The starting design is an 80-residue minibinder for a DUF4442 domain-containing protein from a Xanthomonadales bacterium. Its structures come from prediction, and every change in binding is judged by calculation rather than in the lab.

Target sequence: MSQNSESPGEKILATWKKLKDKPFGKYMFSRGVGKMAPYTGSIKALFTDLRPGYCRAFLKERKANKNHLNSIHAIALVNFGEVTSGLAVLSGMPSQVRGIVTQLEMEYIKKAKGNLTAECICDIPQVTDKLNYIVTTTIKDSSAEVVAIGTFHWLLSVRET

Starting binder sequence: GPNFFPYDEDMQAFFKDLGISREEFDDVMRDLQADFENDDPEDVEMEPDFDDDEEDGREIMTITLRNKKTGKTRRRRVKV

Folding the sequences together gives this model.
């Protein structure tokens, strides 16, 4: 029998729209992402803007996110870029489309110190069966200088109806 | 005491999940708002966020009030 469930992206976007203008809404949304995906939530990213094909997120410099050189850990940056890209891509997908990252690359440009902002902007492609879709998240410091660029290969596929 | 932000059903459910009483929340907000009582409310923004690592196994929420015109800022940390 066909299965019909709200896509992760549609549920994510609907939740964002319900919460974004409330006093604690962005924090509640961000905490919720971490509850659904505990590893992802370990970095404690705060999502500040979300719409189809766009996500912006904020990451405070936290002891748990730092490496032994007092910079934000390279793997925390991967996590930060991946979740930002996932929200940008999936929030633009219809109910039958799901996605998973199959490959990623990170370019580390300068030491990641202080509070960071991640942005991902992408077009919303049409997915008829499967699509390998490549998107880029740019991570900047508080001086708006790029500290890292992540490239994420999303396999988008249509679920059985 | 006064509530700066009215609660709705979603907010009530959220704070129940956090394990913070309404009274505890009201006390935190009253303390934060005391330094802003003479400010234009349209100029004051509230910014909740994650902050430090867990303390005693509990997540920390930081609530910041900032006057966007003057830059005046006050923060309180809440274990959740």
């Amino acid at each position: 029998m066909s299965q019909n469930s709200e896509s992760p992206g549609e549920k994510i976007l609907a939740t964002w729209k319900k919460l974004k203008d409330k006093p604690f809404g962005k924090y509640m949304f961000s905490r919720g992402v971490g509850k659904m995906a505990p590893y992802t939530g370990s970095i404690k990213a705060l999502f500040t803007d979300l719409r189809p094909g766009y996500c912006r997120a904020f990451l405070k410099e936290r002891k748990a996110n730092k490496n032994h050189l007092n910079s934000i850990h390279a793997i925390a940056l991967v996590n930060f870029g991946e979740v930002t890209s996932g929200l940008a891509v999936l929030s633009g997908m219809p109910s039958q489309v799901r996605g998973i990252v199959t490959q990623l690359e990170m370019e580390y440009i300068k030491k990641a110190k202080g509070n960071l902002t991640a942005e991902c902007i992408c077009d919303i492609p049409q997915v008829t069966d499967k699509l390998n879709y490549i998107v880029t998240t740019t991570i900047k410091d508080s001086s708006a200088e790029v500290v890292a660029i992540g490239t994420f290969h999303w396999l988008l596929s249509v679920r059985e109806t | 005491g006064p509530n700066f932000f009215p609660y709705d059903e979603d907010m009530q459910a959220f704070f129940k999940d956090l394990g913070i009483s309404r009274e505890e929340f009201d006390d935190v907000m009253r303390d934060l708002q005391a330094d802003f009582e003479n400010d234009d409310p349209e100029d004051v923004e509230m910014e909740p966020d994650f902050d430090d690592d867990e303390e005693d196994g509990r997540e920390i929420m930081t609530i910041t009030l900032r006057n966007k015109k003057t830059g005046k800022t006050r923060r309180r940390r809440v274990k959740v």

The binder sits against a target helix and its neighboring loops. Binder M11, F15, F25, M46, P48, M61 and I63 gather around target F24, while binder F14 lies on target Y27 and M28. Binder F50 packs against target Y27 and R31, among others, and makes a backbone hydrogen bond to target K60. Salt bridges link binder D8 to target K22, binder D10 to target K18 and K22, and binder E59 to target R31 and K44.

Each step makes one or two swaps in the incumbent, the best binder so far, and is compared with it.

The first step pairs L18V in helix 1 with M61G in strand 2 and underperforms badly in silico. Binder L18 rests on target R31, and binder M61 on target F24 and Y27, in the incumbent; the variant has no reliable pose. Valine is shorter and glycine has no side chain, so lost packing is plausible, though the two effects cannot be separated.

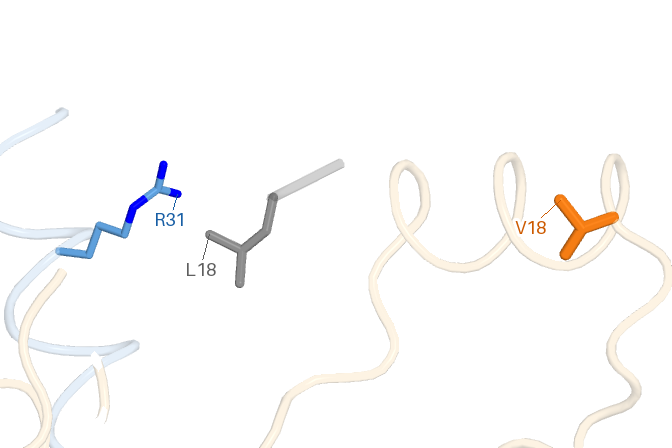
L18V is overlaid on the incumbent's pose beside target R31, with the old side chain gray, the new one orange and the target blue. Each close-up shows one of several predicted models, with close polar atoms joined by dashes; the discussion ignores those that don't recur across predictions.

E37V, in a binder loop, leaves predicted binding essentially unchanged. Neither side chain holds a steady contact with the target. Elsewhere, binder D17 gains a salt bridge to target R31, while binder F5, D8 and D10 each lose a contact. The starting design remains the incumbent.

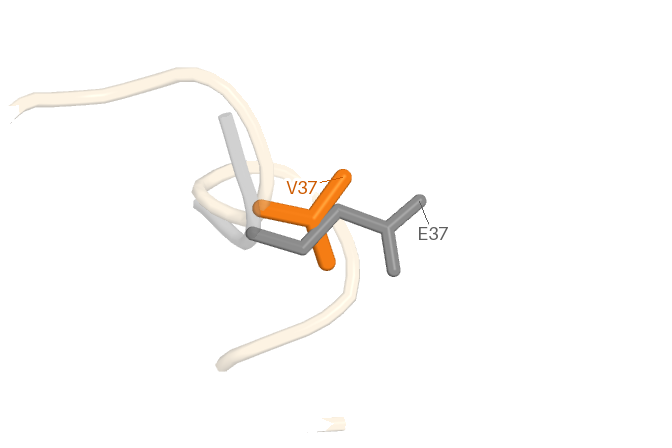
E37V is shown with no target residue near enough to draw.

L18P with the strand 1 swap P48E is disfavored by the calculation. The original side chains meet target R31 and the rings of target F24 and Y27, respectively, but the variant cannot be placed with confidence. Proline may disturb helix 1, and a charged glutamate probably suits an aromatic patch poorly.

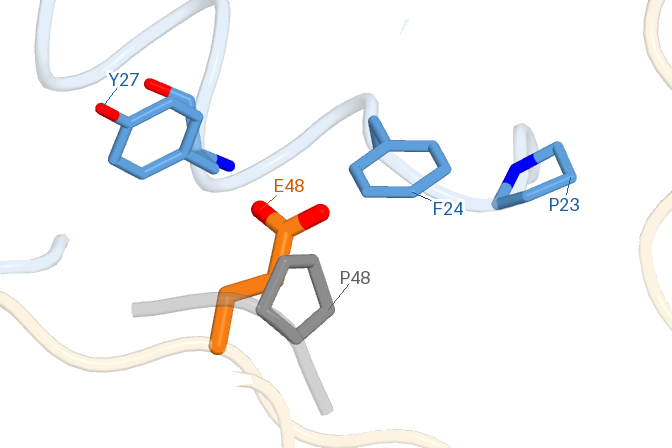
P48E is overlaid on the incumbent's pose near target P23, F24 and Y27.

Two strand 2 swaps, E59K and M61V, give a predicted loss. Binder E59 gives up its salt bridges to target R31 and K44 and its hydrogen bond to target Y27, and position 61 leaves target F24 and Y27. The pose shifts, and neither new residue keeps a steady contact. Charge repulsion, reduced packing or both could be responsible.

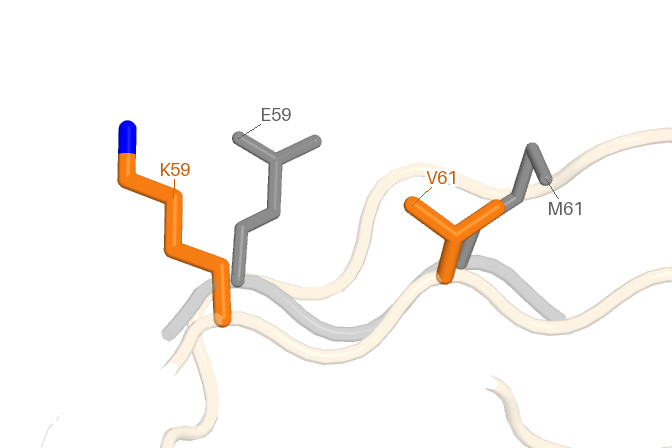
E59K and M61V appear with the old binder laid onto the new pose and no target residue in range.

D35G in helix 2, together with E37V, outperforms the starting design in silico and becomes the incumbent. Neither position steadily touches the target before or after. Elsewhere, binder D10 gains packing on target L19 and binder D52 a salt bridge to target R62, while binder F25 loses target F24 and binder M61 loses target Y27. Since E37V alone was neutral, D35G or the combination probably matters, through some indirect effect that the contacts leave unexplained.

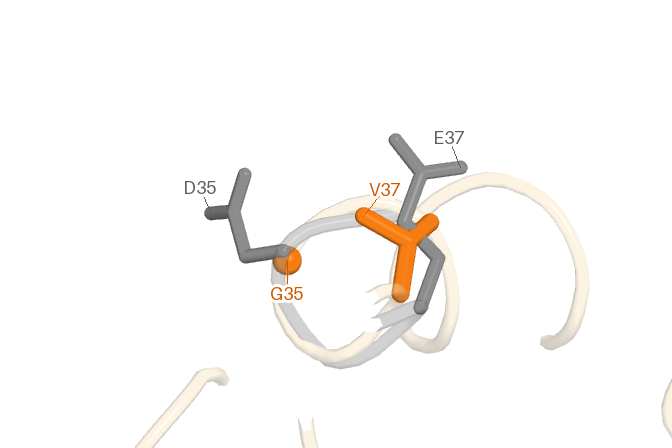
D35G and E37V appear with the old binder laid onto the new pose and no target residue close by.

The strand 1 swaps D49W and D51Q bring a predicted gain, and both are carried forward. Position 49 trades a salt bridge with target K60 for packing against target F58 and K60, as a broad indole ring can. Position 51 only grazes target K60 in either form. This step alone cannot say which swap helps.

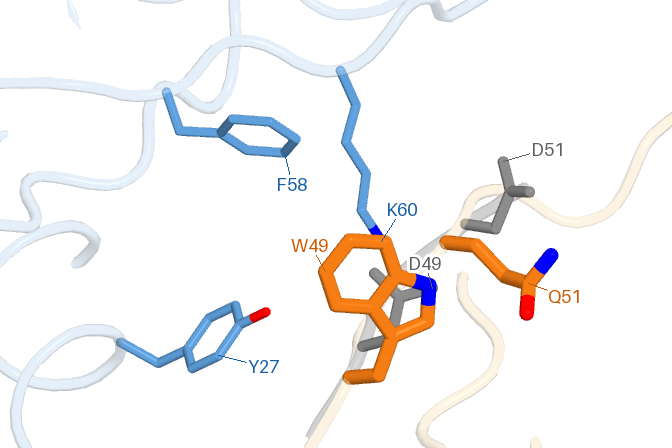
D49W and D51Q are shown with target Y27, F58 and K60.

E59F is expected to reduce affinity sharply. The phenylalanine packs on target K44 and R62, but cannot make the glutamate's salt bridges to target R31 and K44. Because the swap comes alone, it is good evidence that this site favors negative charge over hydrophobic bulk.

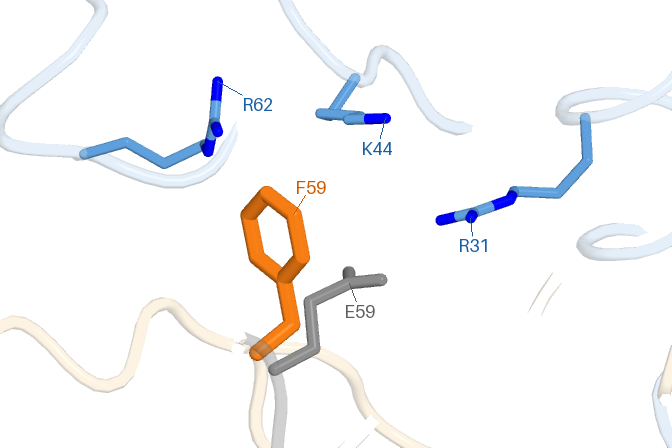
E59F is shown with target R31, K44 and R62.

The calculation strongly disfavors the loop swap F5L combined with E59K. In the incumbent, binder F5 packs on target P23 and binder E59 pairs with target R31 and K44; the variant finds no dependable pose. Placing lysine beside two positive residues is the likelier problem, given E59F, but F5L may contribute.

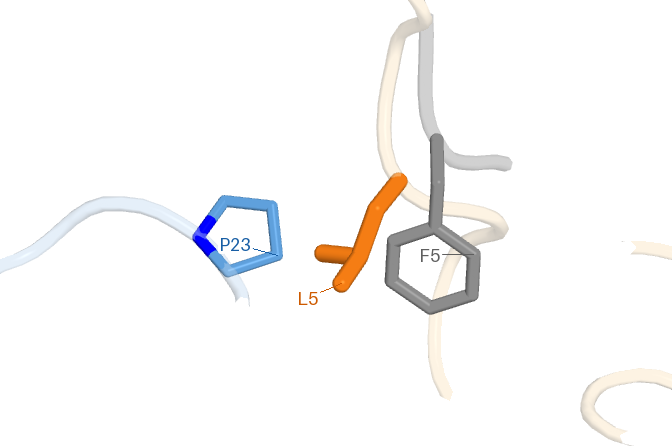
F5L is shown with target P23.

F50Y, in strand 1, produces a large predicted loss. The phenylalanine packs on target Y27 and R31, whereas the tyrosine lies against target L46, F58 and K60, and the backbone hydrogen bond to target K60 disappears. The added hydroxyl may fit the original site poorly, displacing both the ring and its stretch of backbone.

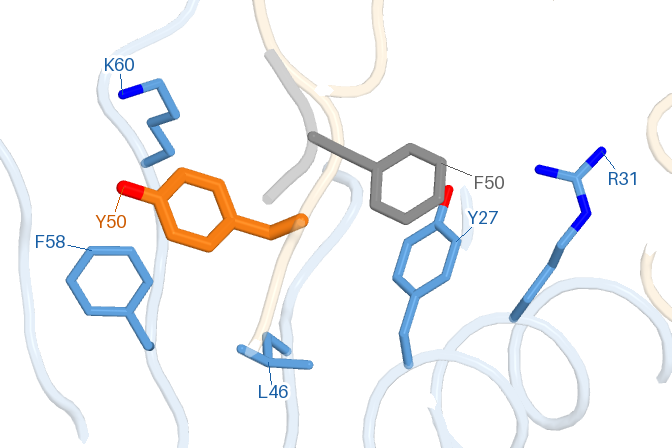
F50Y is shown with target Y27, R31, L46, F58 and K60.

W49D restores the original aspartate, is favored by the calculation and gives the new incumbent. Packing on target F58 and K60 gives way to the salt bridge with target K60, suggesting that charge pairing is worth more here than aromatic surface. This binder differs from the D35G and E37V design only by D51Q, so the earlier gain can now be traced to that swap, although its marginal contact does not explain why.

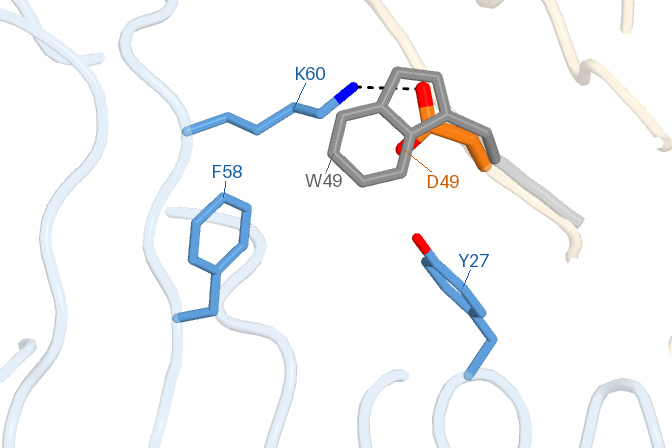
W49D is shown with target Y27, F58 and K60.

P48V with D49E underperforms in silico. The glutamate preserves the salt bridge to target K60. The valine still meets target F24 and Y27 and adds a backbone hydrogen bond to the latter, but loses proline's contact with target P23. Proline's shape and rigidity may matter, though the longer acid could also carry a cost.

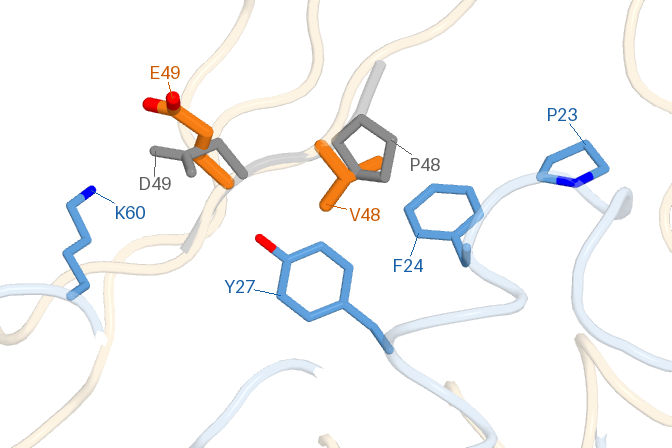
P48V and D49E are shown with target P23, F24, Y27 and K60.

Combining D49V and E59D is expected to reduce affinity greatly. Binder position 49 abandons its salt bridge with target K60 and packs on target F24 and Y27 instead. Binder D59 keeps the negative charge but, one carbon shorter, scarcely reaches target R31 and K44. New hydrogen bonds from binder Q51 to target Y27 and R31 apparently cannot offset the missing ion pairs and the reduced packing of helix 1.

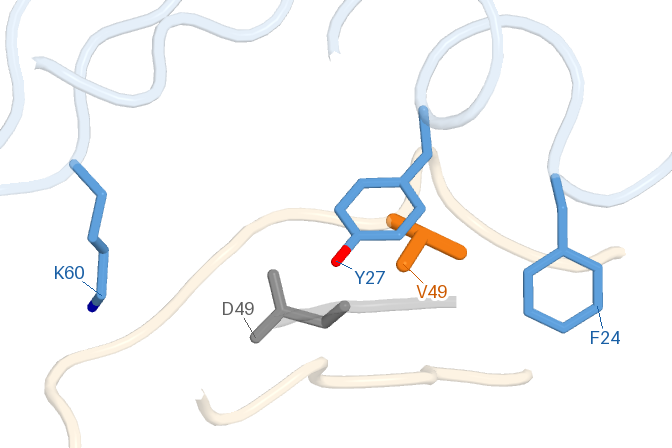
D49V is shown with target F24, Y27 and K60.

The helix 1 swaps Q12E and D17M are neutral in the calculation and are not kept. Position 12 has no steady target contact either way, and position 17 exchanges a salt bridge with target K35 for packing on target R31. That salt bridge therefore seems replaceable.

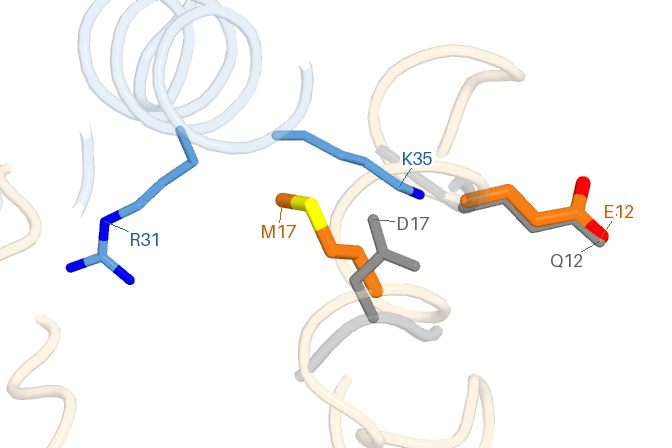
D17M and Q12E are shown with target R31 and K35.

F14I in helix 1, together with F50V, gives a steep predicted loss. Binder F14 spans target F24, Y27 and M28, but isoleucine touches only target L19 and M28. Binder V50 retains target Y27 while losing target R31 and the backbone bond to target K60. Smaller, branched side chains probably cannot cover what the two flat rings do, though their shares of the loss are unknown.

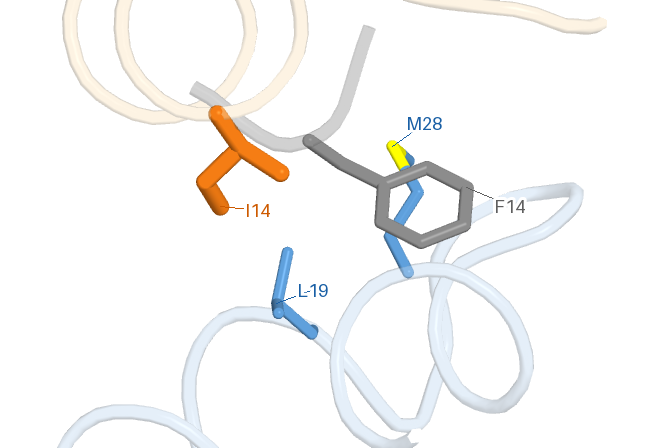
F14I is shown with target L19 and M28, with the old binder laid onto the new pose.

F14M and the strand 1 swap M46T underperform by a wide margin in silico. The incumbent's F14 covers target F24, Y27 and M28, and its M46 covers target P23 and F24; the variant's placement is uncertain. Flexible methionine and small, polar threonine could each loosen the hydrophobic cluster.

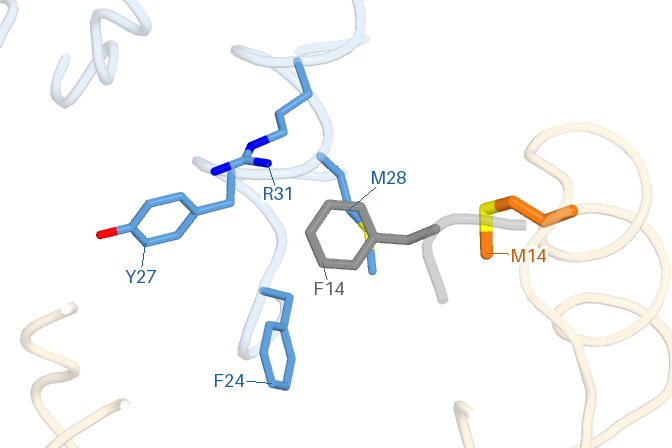
F14M is overlaid on the incumbent's pose among target F24, Y27, M28 and R31.

P48H with I63V in strand 2 is disfavored by the calculation. Both positions still pack on target F24, and the histidine keeps target Y27 and adds a hydrogen bond to the backbone of target F24. As with P48V, however, contact with target P23 is lost. Every replacement for binder P48 has come with a partner swap, so the case for proline is only suggestive.

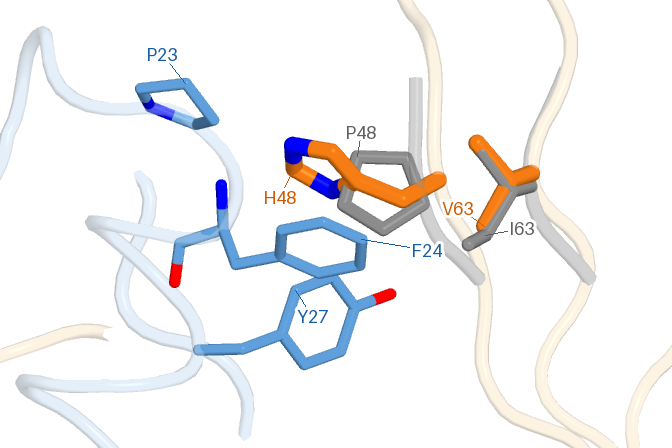
P48H and I63V are shown with target P23, F24 and Y27.

F14V alone causes a large predicted loss. With the ring that spans target F24, Y27 and M28 removed, no convincing pose emerges. Together with the isoleucine and methionine variants, this suggests that hydrophobicity is insufficient at binder position 14 without phenylalanine's size and shape.

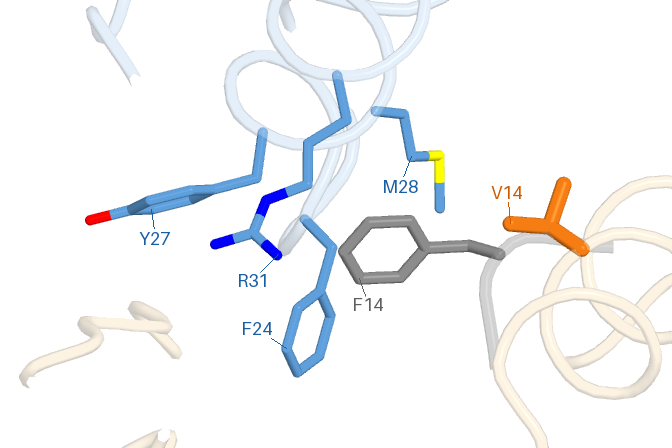
F14V is overlaid on the incumbent's pose among target F24, Y27, M28 and R31.

The best design overall is the incumbent established by W49D, which carries D35G, E37V and D51Q. It far outperforms the starting design in silico, and its interface is predicted with confidence.

Final binder sequence: GPNFFPYDEDMQAFFKDLGISREEFDDVMRDLQAGFVNDDPEDVEMEPDFQDDEEDGREIMTITLRNKKTGKTRRRRVKV

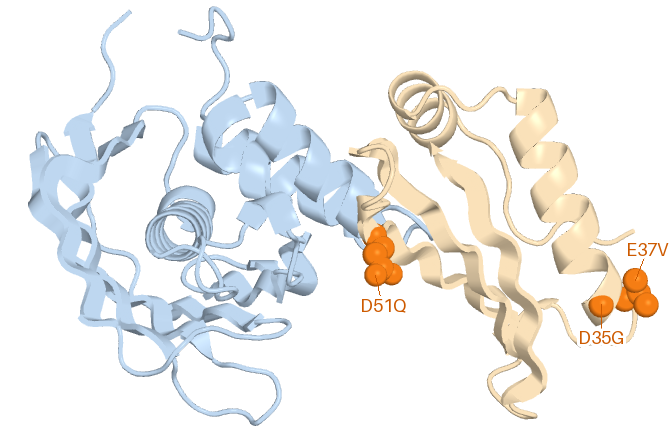
The final complex shows the target in pale blue and the binder in pale orange, with orange spheres marking the side chains changed by D35G, E37V and D51Q.

Against this target, the predictions favor a close-fitting hydrophobic core bordered by acids. The best-supported binder residues are F14, over target F24, Y27 and M28; F50, against target Y27 and R31 with its backbone bonded to target K60; and E59, long enough to pair with target R31 and K44. Aspartate is preferred at binder position 49, facing target K60. Evidence from paired swaps also supports keeping binder M46, P48 and M61 around target F24.

The calculations disfavor shrinking the core side chains, adding a hydroxyl at binder position 50, and removing or reversing the charge at position 59. The predicted gains lie outside the core, with G35 alongside V37 and with Q51, so they favor preserving the anchors and varying positions that have little direct contact with the target.